Biochemist: The binder covers a strand surface and neighbouring loops on a bacterial peptidase A2 domain-containing protein. What does it meet there?

The target is: MSVVKKYNDTPTKFDPRAPVLEIFLSSPGVAASPPTPVEALIDSGADITVIPRKFVEQFQLKLVDQLPAVGYEGVQSEKLADVYSVKVFIRDVGDYIVRVISSNDDYALIGRDIINSWDLFLRGKTGIFEVS

The starting 92-residue minibinder is: SKSLEELREDLEFYREMREATQENFDEFKRQFREDYREKKENSKDPEDFEEYKREALREFNSYEEFHHAVYEYYVEKERELREEIEEALRNQ

The predicted pose of the binder on its target:
């Protein structure tokens, strides 16, 4: 099954244009949060998937681990990043249960934890990408 | 540009998401009512029950607001897609 999409070129948010998918986040398990939409940047530079912090609170996610955080541009932070478990649904691509950290951005990052399960084709010259 | 078939598939997808969101809230309400009844029946201390009640209602209201926002997102997606379908039909 494959998905073909145009790069997102929303001014002020995704400039230069970027491979962005709508994903649906929910708490793992029985009870839960409704499947909640958010834009997600495909980011092969991210080791693991990152979600907006507001969903940690909204879904009442439980802390499952902590990881050492490295600051922007490689400066190591002495703070630990809290890790949560979430379900990620991507229409026509798949369902994933992954361990994530959170950020202050209003969009998510799809990291190599998910990307490594894909064949990903980036056609930057035409602004089209494919996930299969 | 999307074909009429693709637009209809998109509309069905967002309708299903809206329905799933409502089903989630219906189940939450069902569970909330059962928990509330059980706590009311099993509380020996009126002050303990009132503290539970206050917190439970706060949590219910918070969840209801969150659910409404998600539900309305799907409603708006459906509306946008219905408009696109109407435009496509006018251009046939």
């Amino acid at each position: 099954m494959s998905v073909v999409k145009k790069y997102n070129d929303t001014p002020t948010k995704f400039d230069p244009r970027a491979p962005v998918l709508e994903i649906f986040l929910s708490s793992p398990g029985v009870a839960a949060s409704p499947p909640t939409p958010v834009e997600a940047l495909i980011d092969s530079g991210a080791d693991i998937t990152v979600i907006p912090r507001k969903f940690v609170e909204q879904f009442q996610l439980k802390l499952v681990d902590q990881l050492p955080a490295v600051g922007y541009e490689g400066v190591q932070s002495e703070k630990l990043a809290d890790v949560y478990s979430v379900k990620v649904f991507i229409r026509d691509v798949g369902d994933y249960i992954v361990r994530v950290i959170s950020s202050n951005d209003d969009y998510a990052l799809i990291g190599r934890d998910i990307i490594n399960s894909w064949d990903l084709f980036l056609r930057g010259k035409t602004g089209i990408f494919e996930v299969s | 540009s999307k074909s009429l078939e693709e637009l209809r598939e998109d509309l069905e997808f967002y309708r299903e998401m809206r329905e799933a969101t409502q089903e989630n809230f219906d189940e939450f309400k069902r569970q909330f009512r059962e928990d509330y009844r059980e706590k009311k029946e099993n509380s020996k201390d009126p002050e303990d029950f009132e503290e539970y009640k206050r917190e439970a209602l706060r949590e219910f209201n918070s969840y209801e607001e969150f659910h409404h926002a998600v539900y309305e997102y799907y409603v708006e997606k459906e509306r946008e897609l219905r408009e696109e379908i109407e435009e496509a039909l006018r251009n046939q």

Structural biologist: Its two helices meet the target's strand residues E22, F24, T36, P37 and F89, a loop including A32 to P35, loop residue R91, and helical Q58 and F59. Nothing here is measured: every structure and every effect on binding comes from a model.

Biochemist: The binder's N24, in helix 1, hydrogen-bonds to the target's A32 backbone and touches its P34; V70, in helix 2, meets target T36. Does N24F+V70A weaken or strengthen the modelled grip?

Structural biologist: Neither; the predicted grip is essentially unchanged, so neither substitution stays. The new ring lies against target S33 and P34, perhaps offsetting the lost hydrogen bond and alanine's shorter reach.

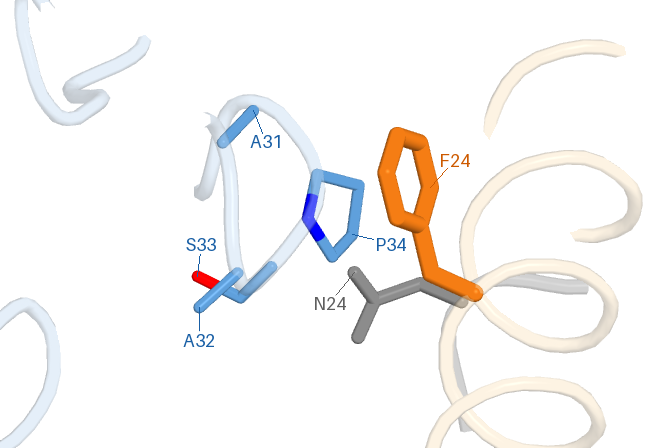
N24F beside target A31 to P34, old binder overlaid on the new pose, with the old side chain gray, the new orange and the target blue. These views use one predicted model apiece and draw its polar contacts as dashes; the text follows the consensus of the predictions, so the two can differ.

Biochemist: The binder's Y14, in helix 1, hydrogen-bonds to target E22. Would Y14W+V70A, again shortening the valine at target T36, be expected to raise or lower binding?

Structural biologist: Lower it sharply, the model predicts. Tryptophan meets target F24 instead of E22. Since V70A was tolerated before, losing tyrosine's hydroxyl bond is the likelier cause.

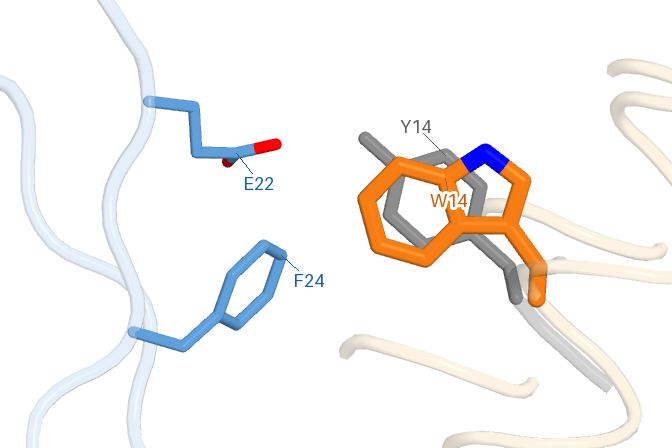
Y14W with target E22 and F24.

Biochemist: In helix 2, E59 has no steady partner, while Y74 touches target F24 and P37 and hydrogen-bonds to the P35 backbone. Should E59Y+Y74F be avoided?

Structural biologist: No, it boosts predicted binding and becomes the current lead. Y59 rests against target Q60 and hydrogen-bonds to it, while F74 keeps target F24. The added anchor may outweigh the lost backbone bond.

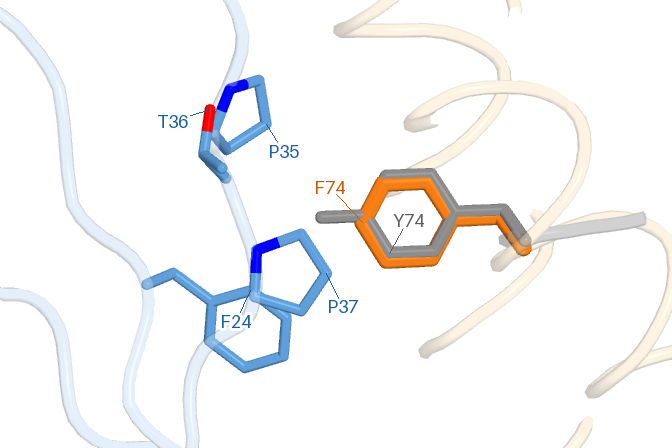
Y74F with target F24, P35, T36 and P37.

Biochemist: In helix 1, F13 nestles against target F24, F89 and R91, and A20 grazes target P35. Y63, in helix 2, skims the target's A32 loop. What does F13E+A20I+Y63F do to the computed grip?

Structural biologist: It greatly weakens the predicted grip, leaving no reliable placement. A carboxylate probably suits the aromatic patch poorly, though any of the three substitutions could contribute.

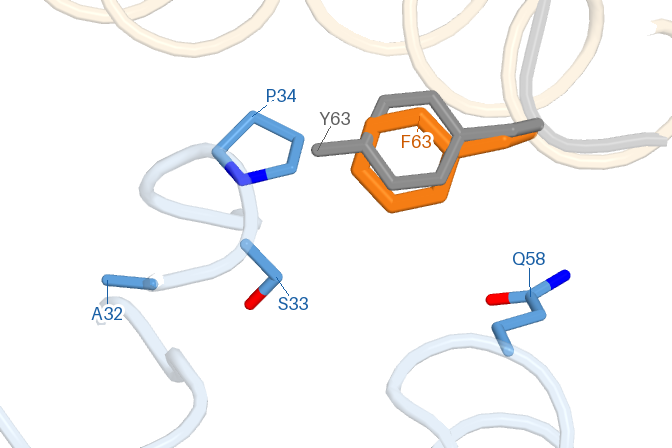
Y63F near target A32, S33, P34 and Q58, overlaid on the earlier pose.

Biochemist: F13M+N24S+F66V alters that same ring at 13, the asparagine bonded to target A32, and helix 2's F66, which touches target P34, T36, Q58 and F59. Would predicted binding rise or fall?

Structural biologist: Fall steeply, by prediction, with no dependable docking. Removing two well-embedded rings plausibly costs too much nonpolar contact.

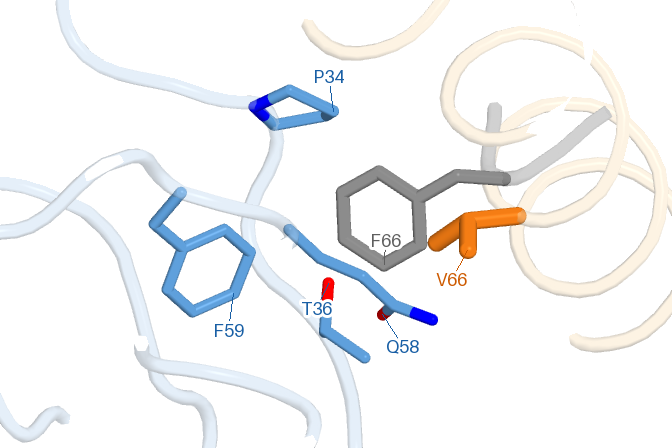
F66V with target P34, T36, Q58 and F59.

Biochemist: Neither E27 in helix 1 nor H67 in helix 2 has a steady partner. Should E27L+H67F be avoided?

Structural biologist: Not necessarily; it is predicted to be neutral, and the current lead stands. L27 reaches target A31, apparently to little effect, and F67 finds no lasting contact.

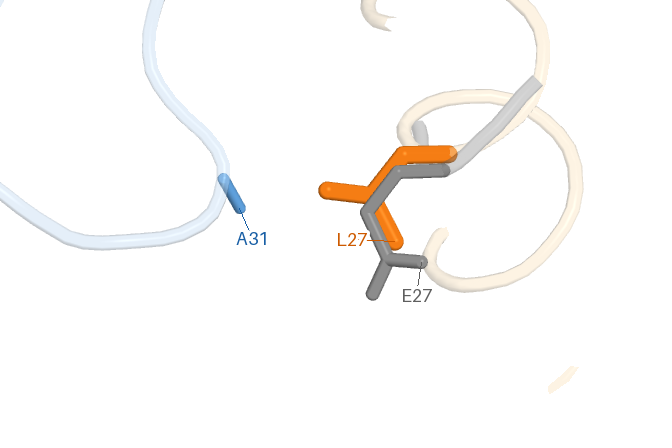
E27L with target A31.

Biochemist: N24 still bonds to the target's A32 backbone and touches S33 and P34; helix 2's S62 is unengaged. Is N24A+S62N predicted to loosen or tighten the grip?

Structural biologist: It tightens the modelled grip, giving a new current lead. A24 fits against target A32 and P34, while N62 has no steady partner. The binder's A20, E27 and F74 gain contacts, so a smaller side chain may let the surfaces settle together.

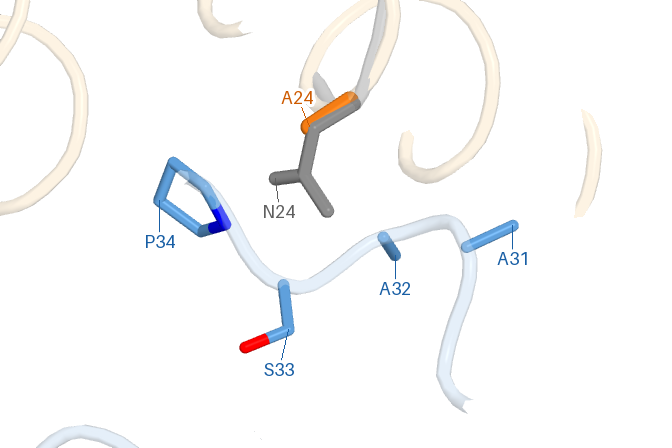
N24A with target A31 to P34.

Biochemist: Would A24D+F74Y be expected to raise or lower binding, given that the alanine meets target A32 and P34, and the ring target F24 and P37?

Structural biologist: Lower it greatly, most likely; the model cannot place the binder reliably. Tyrosine was accommodated at the start, so I suspect aspartate's charge against a largely nonpolar loop.

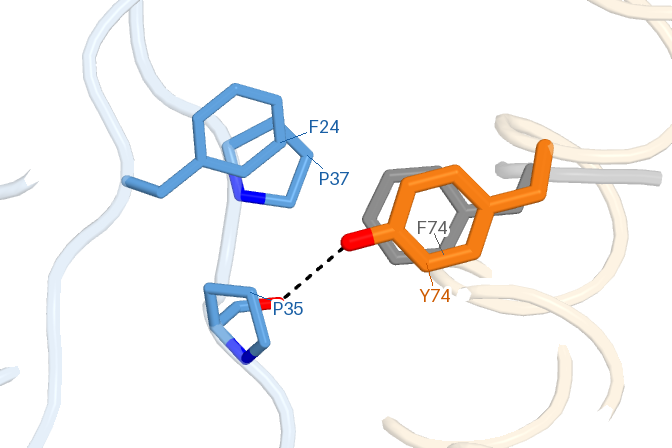
F74Y with target F24, P35 and P37.

Biochemist: Y59 lies against target Q60, and helix 2's K77 just brushes target E22. Should Y59Q+K77L be avoided?

Structural biologist: Yes, predicted binding drops. Glutamine scarcely reaches Q60, and leucine engages nothing. Losing the ring's broad surface may matter, as may removing a positive charge near E22.

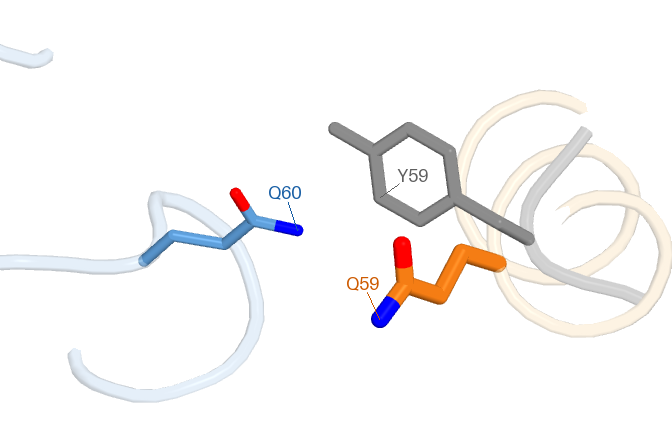
Y59Q with target Q60.

Biochemist: S3, in a binder loop, and D35, in helix 1, make no stable target contact. Does S3T+D35E weaken or strengthen the modelled grip?

Structural biologist: Neither, in the prediction, so it is set aside. Both replacements are conservative and remain unengaged.

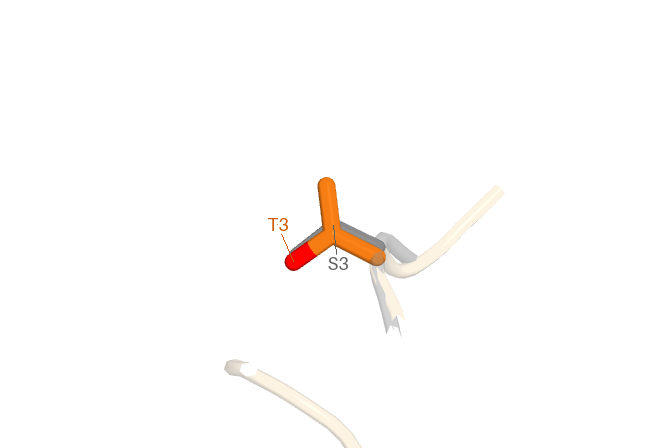
S3T, with no target residue close enough to draw.

Biochemist: A20 now touches target P35, and A24 target A32 and P34. Would A20I+A24V be predicted to raise or lower binding?

Structural biologist: Neither; it would likely leave predicted binding unchanged, and the alanines stay. I20 keeps target P35, and V24 meets target S33 and P34. The binder's E27 loses its loop contacts, so extra bulk seems merely to trade one contact for another.

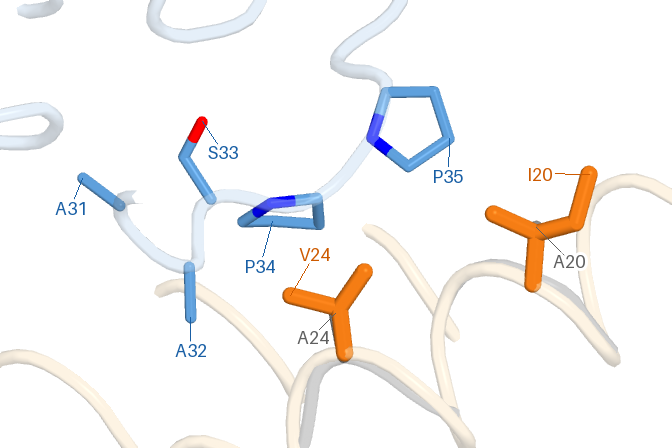
A24V and A20I with target A31 to P35.

Biochemist: In helix 1, E9 grazes target R91 and D10 forms a salt bridge with it. F66 spans target P34, T36, Q58 and F59. Should E9V+D10T+F66R be avoided?

Structural biologist: Yes, predicted binding plummets. V9 still only grazes R91, T10 hydrogen-bonds to it without the charge pairing, and R66 retains only target Q58. Either the lost salt bridge or the lost ring could be responsible.

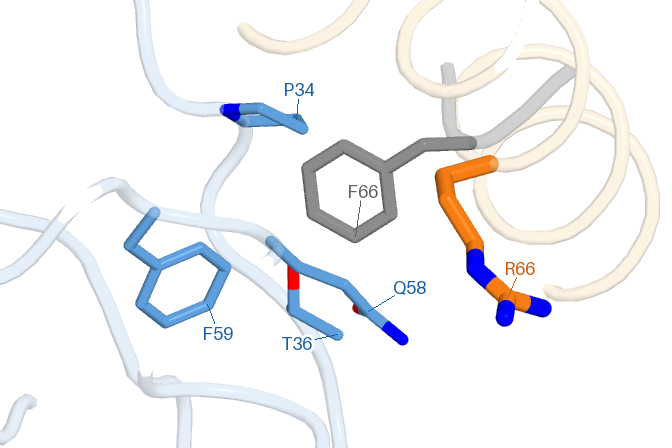
F66R with target P34, T36, Q58 and F59.

Biochemist: F13 and its helix neighbour M17 share target F24 and F89, M17 also reaches target P35, and A24 sits against the loop. How does F13L+M17Q+A24H affect the predicted grip?

Structural biologist: The computed grip is far weaker, with no trustworthy arrangement. A smaller side chain beside a polar one probably covers the target's aromatic pair badly, though histidine may contribute.

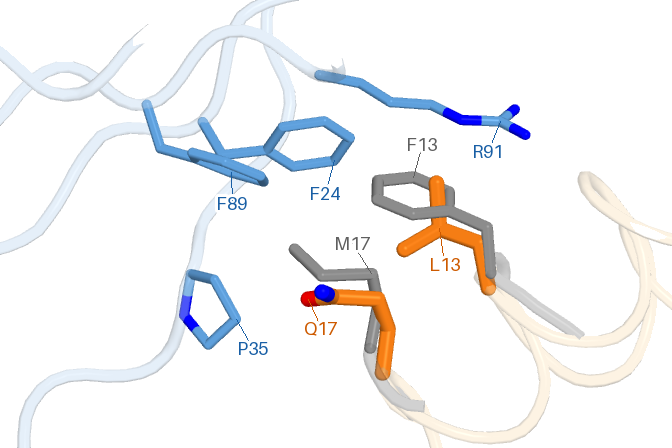
M17Q and F13L near target F24, P35, F89 and R91, overlaid on the earlier pose.

Biochemist: M17 and F74 both touch target F24, from different helices. Would M17W+F74M be expected to raise or lower binding?

Structural biologist: Lower it drastically, the model suggests, and the placement becomes uncertain. Both remain hydrophobic, so shape probably matters: tryptophan may crowd the site, while methionine lacks a flat face.

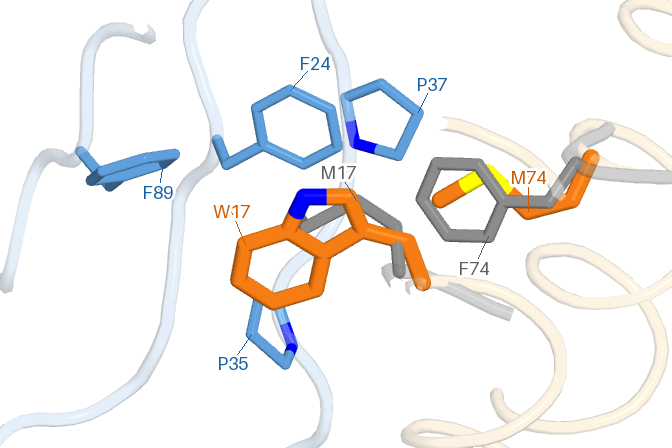
M17W and F74M with target F24, P35, P37 and F89.

Biochemist: In helix 2, Y63 now hydrogen-bonds to the target's A32 backbone, while H67 and E76 are unengaged. Should Y63Q+H67F+E76D be avoided?

Structural biologist: No, predicted binding improves, and this mutant becomes the current lead. Q63 bonds to the target's Q58 backbone, F67 covers target S33 and P34, and D76 stays free. F67 found no partner earlier, so replacing the neighbouring tyrosine may give it room, though no mutant isolates that.

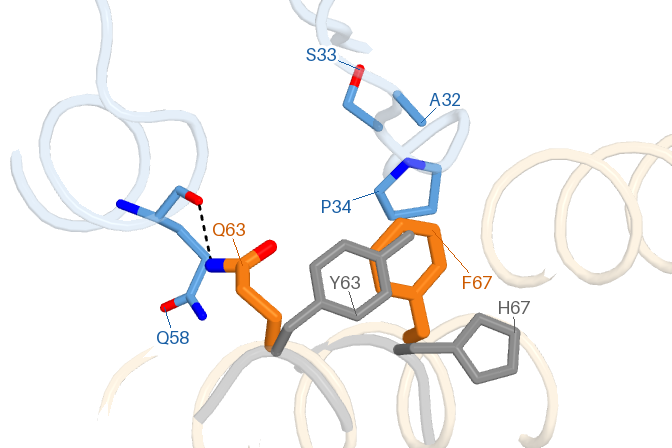
Y63Q and H67F with target A32, S33, P34 and Q58.

Biochemist: Helix 1's Q22 has no steady contact, and N62 now hydrogen-bonds to target Q58. Does Q22A+N62R weaken or strengthen the computed grip?

Structural biologist: Neither; the expected grip is about the same, and the current lead stays. Neither new residue engages the target, suggesting that bond is dispensable.

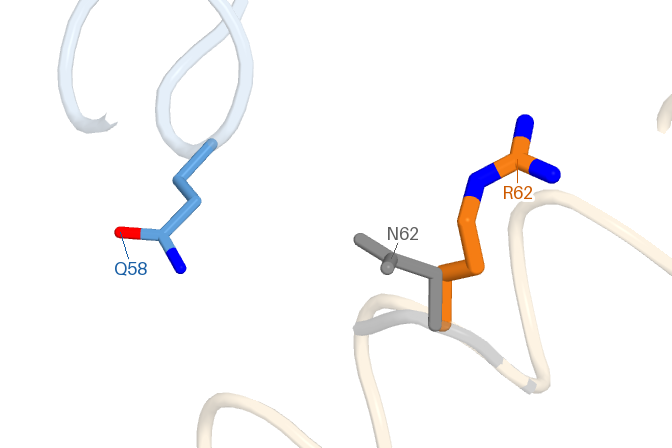
N62R with target Q58.

Biochemist: F13 still meets target F24, F89 and R91, and E27 touches target A32. Would F13I+E27L be predicted to raise or lower binding?

Structural biologist: Lower it markedly, in the model. I13 keeps only target F89, L27 still touches A32, and like charges approach, including the binder's D10 and target D92. E27L was tolerated before, which points to the missing ring.

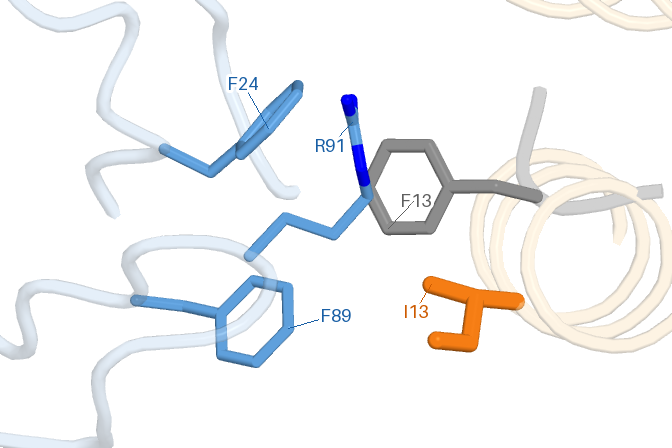
F13I with target F24, F89 and R91.

Biochemist: Helix 1's F28 skims target A32, and V70 contacts target P34 and T36. Should F28M+V70P be avoided?

Structural biologist: Yes, modelled binding falls. M28 remains marginal, P70 keeps only P34, and the binder's Y59 loses target Q60. Proline lacks a backbone amide hydrogen and may distort helix 2.

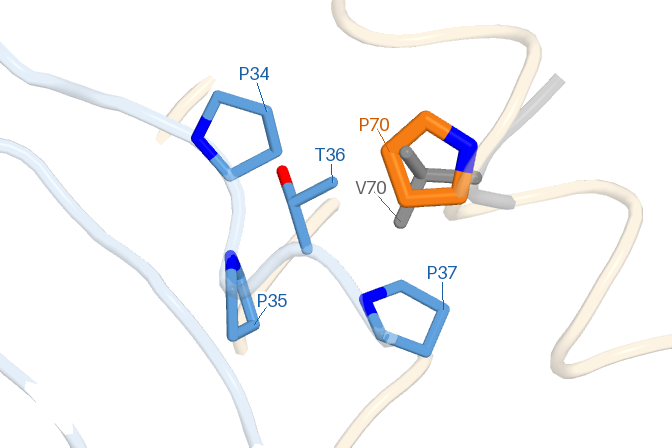
V70P with target P34 to P37.

Biochemist: F13 and F74 each rest on target F24, with F13 also reaching F89 and R91. Does F13S+F74Y weaken or strengthen the modelled grip?

Structural biologist: It weakens the predicted grip severely. S13 hydrogen-bonds to target R91 and Y74 to the target's P35 backbone, but the binder shifts and its D10 salt bridge breaks. New hydrogen bonds apparently cannot replace the ring at 13.

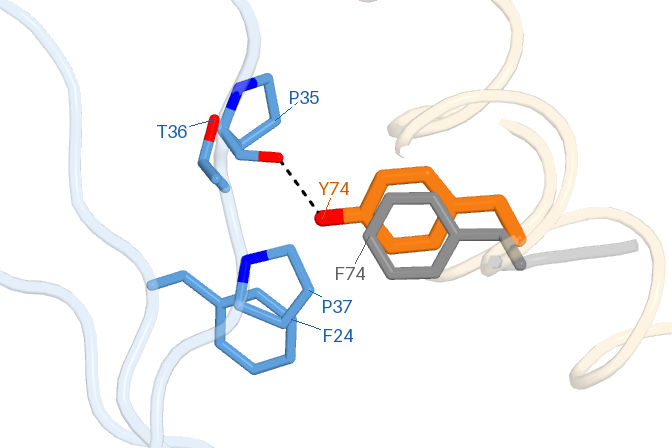
F74Y with target F24, P35, T36 and P37.

Biochemist: Which design comes out best overall?

Structural biologist: The one combining E59Y+Y74F, N24A+S62N and Y63Q+H67F+E76D. Its predicted binding is far better than the start's, with a confidently modelled interface.

Its sequence is: SKSLEELREDLEFYREMREATQEAFDEFKRQFREDYREKKENSKDPEDFEEYKREALRYFNNQEEFFHAVYEYFVDKERELREEIEEALRNQ

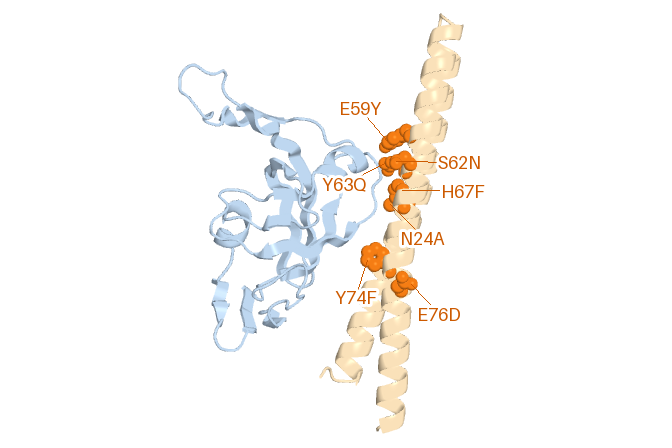
The final complex, with the target pale blue, the binder pale orange and side chains that differ from the start as orange spheres.

Biochemist: So what does this target want from a binder?

Structural biologist: The predictions favor a nonpolar core: the binder's F13, M17 and F74 around target F24, with F13 and M17 also covering target F89, and F66, F67 and V70 around target P34. Polar anchors border it: binder D10 pairs with target R91, Y14 and Y73 bond to target E22, Y59 to target Q60, and Q63 to the target's Q58 backbone. Binder position 24 suits alanine and tolerates larger nonpolar residues.

They disfavor replacing the rings at binder positions 13 and 66, tryptophan at 14 or 17, charge at 24, and proline in helix 2. Every mutant altering F13 fares far worse, but substitutions always come in combination, so each individual preference remains an inference.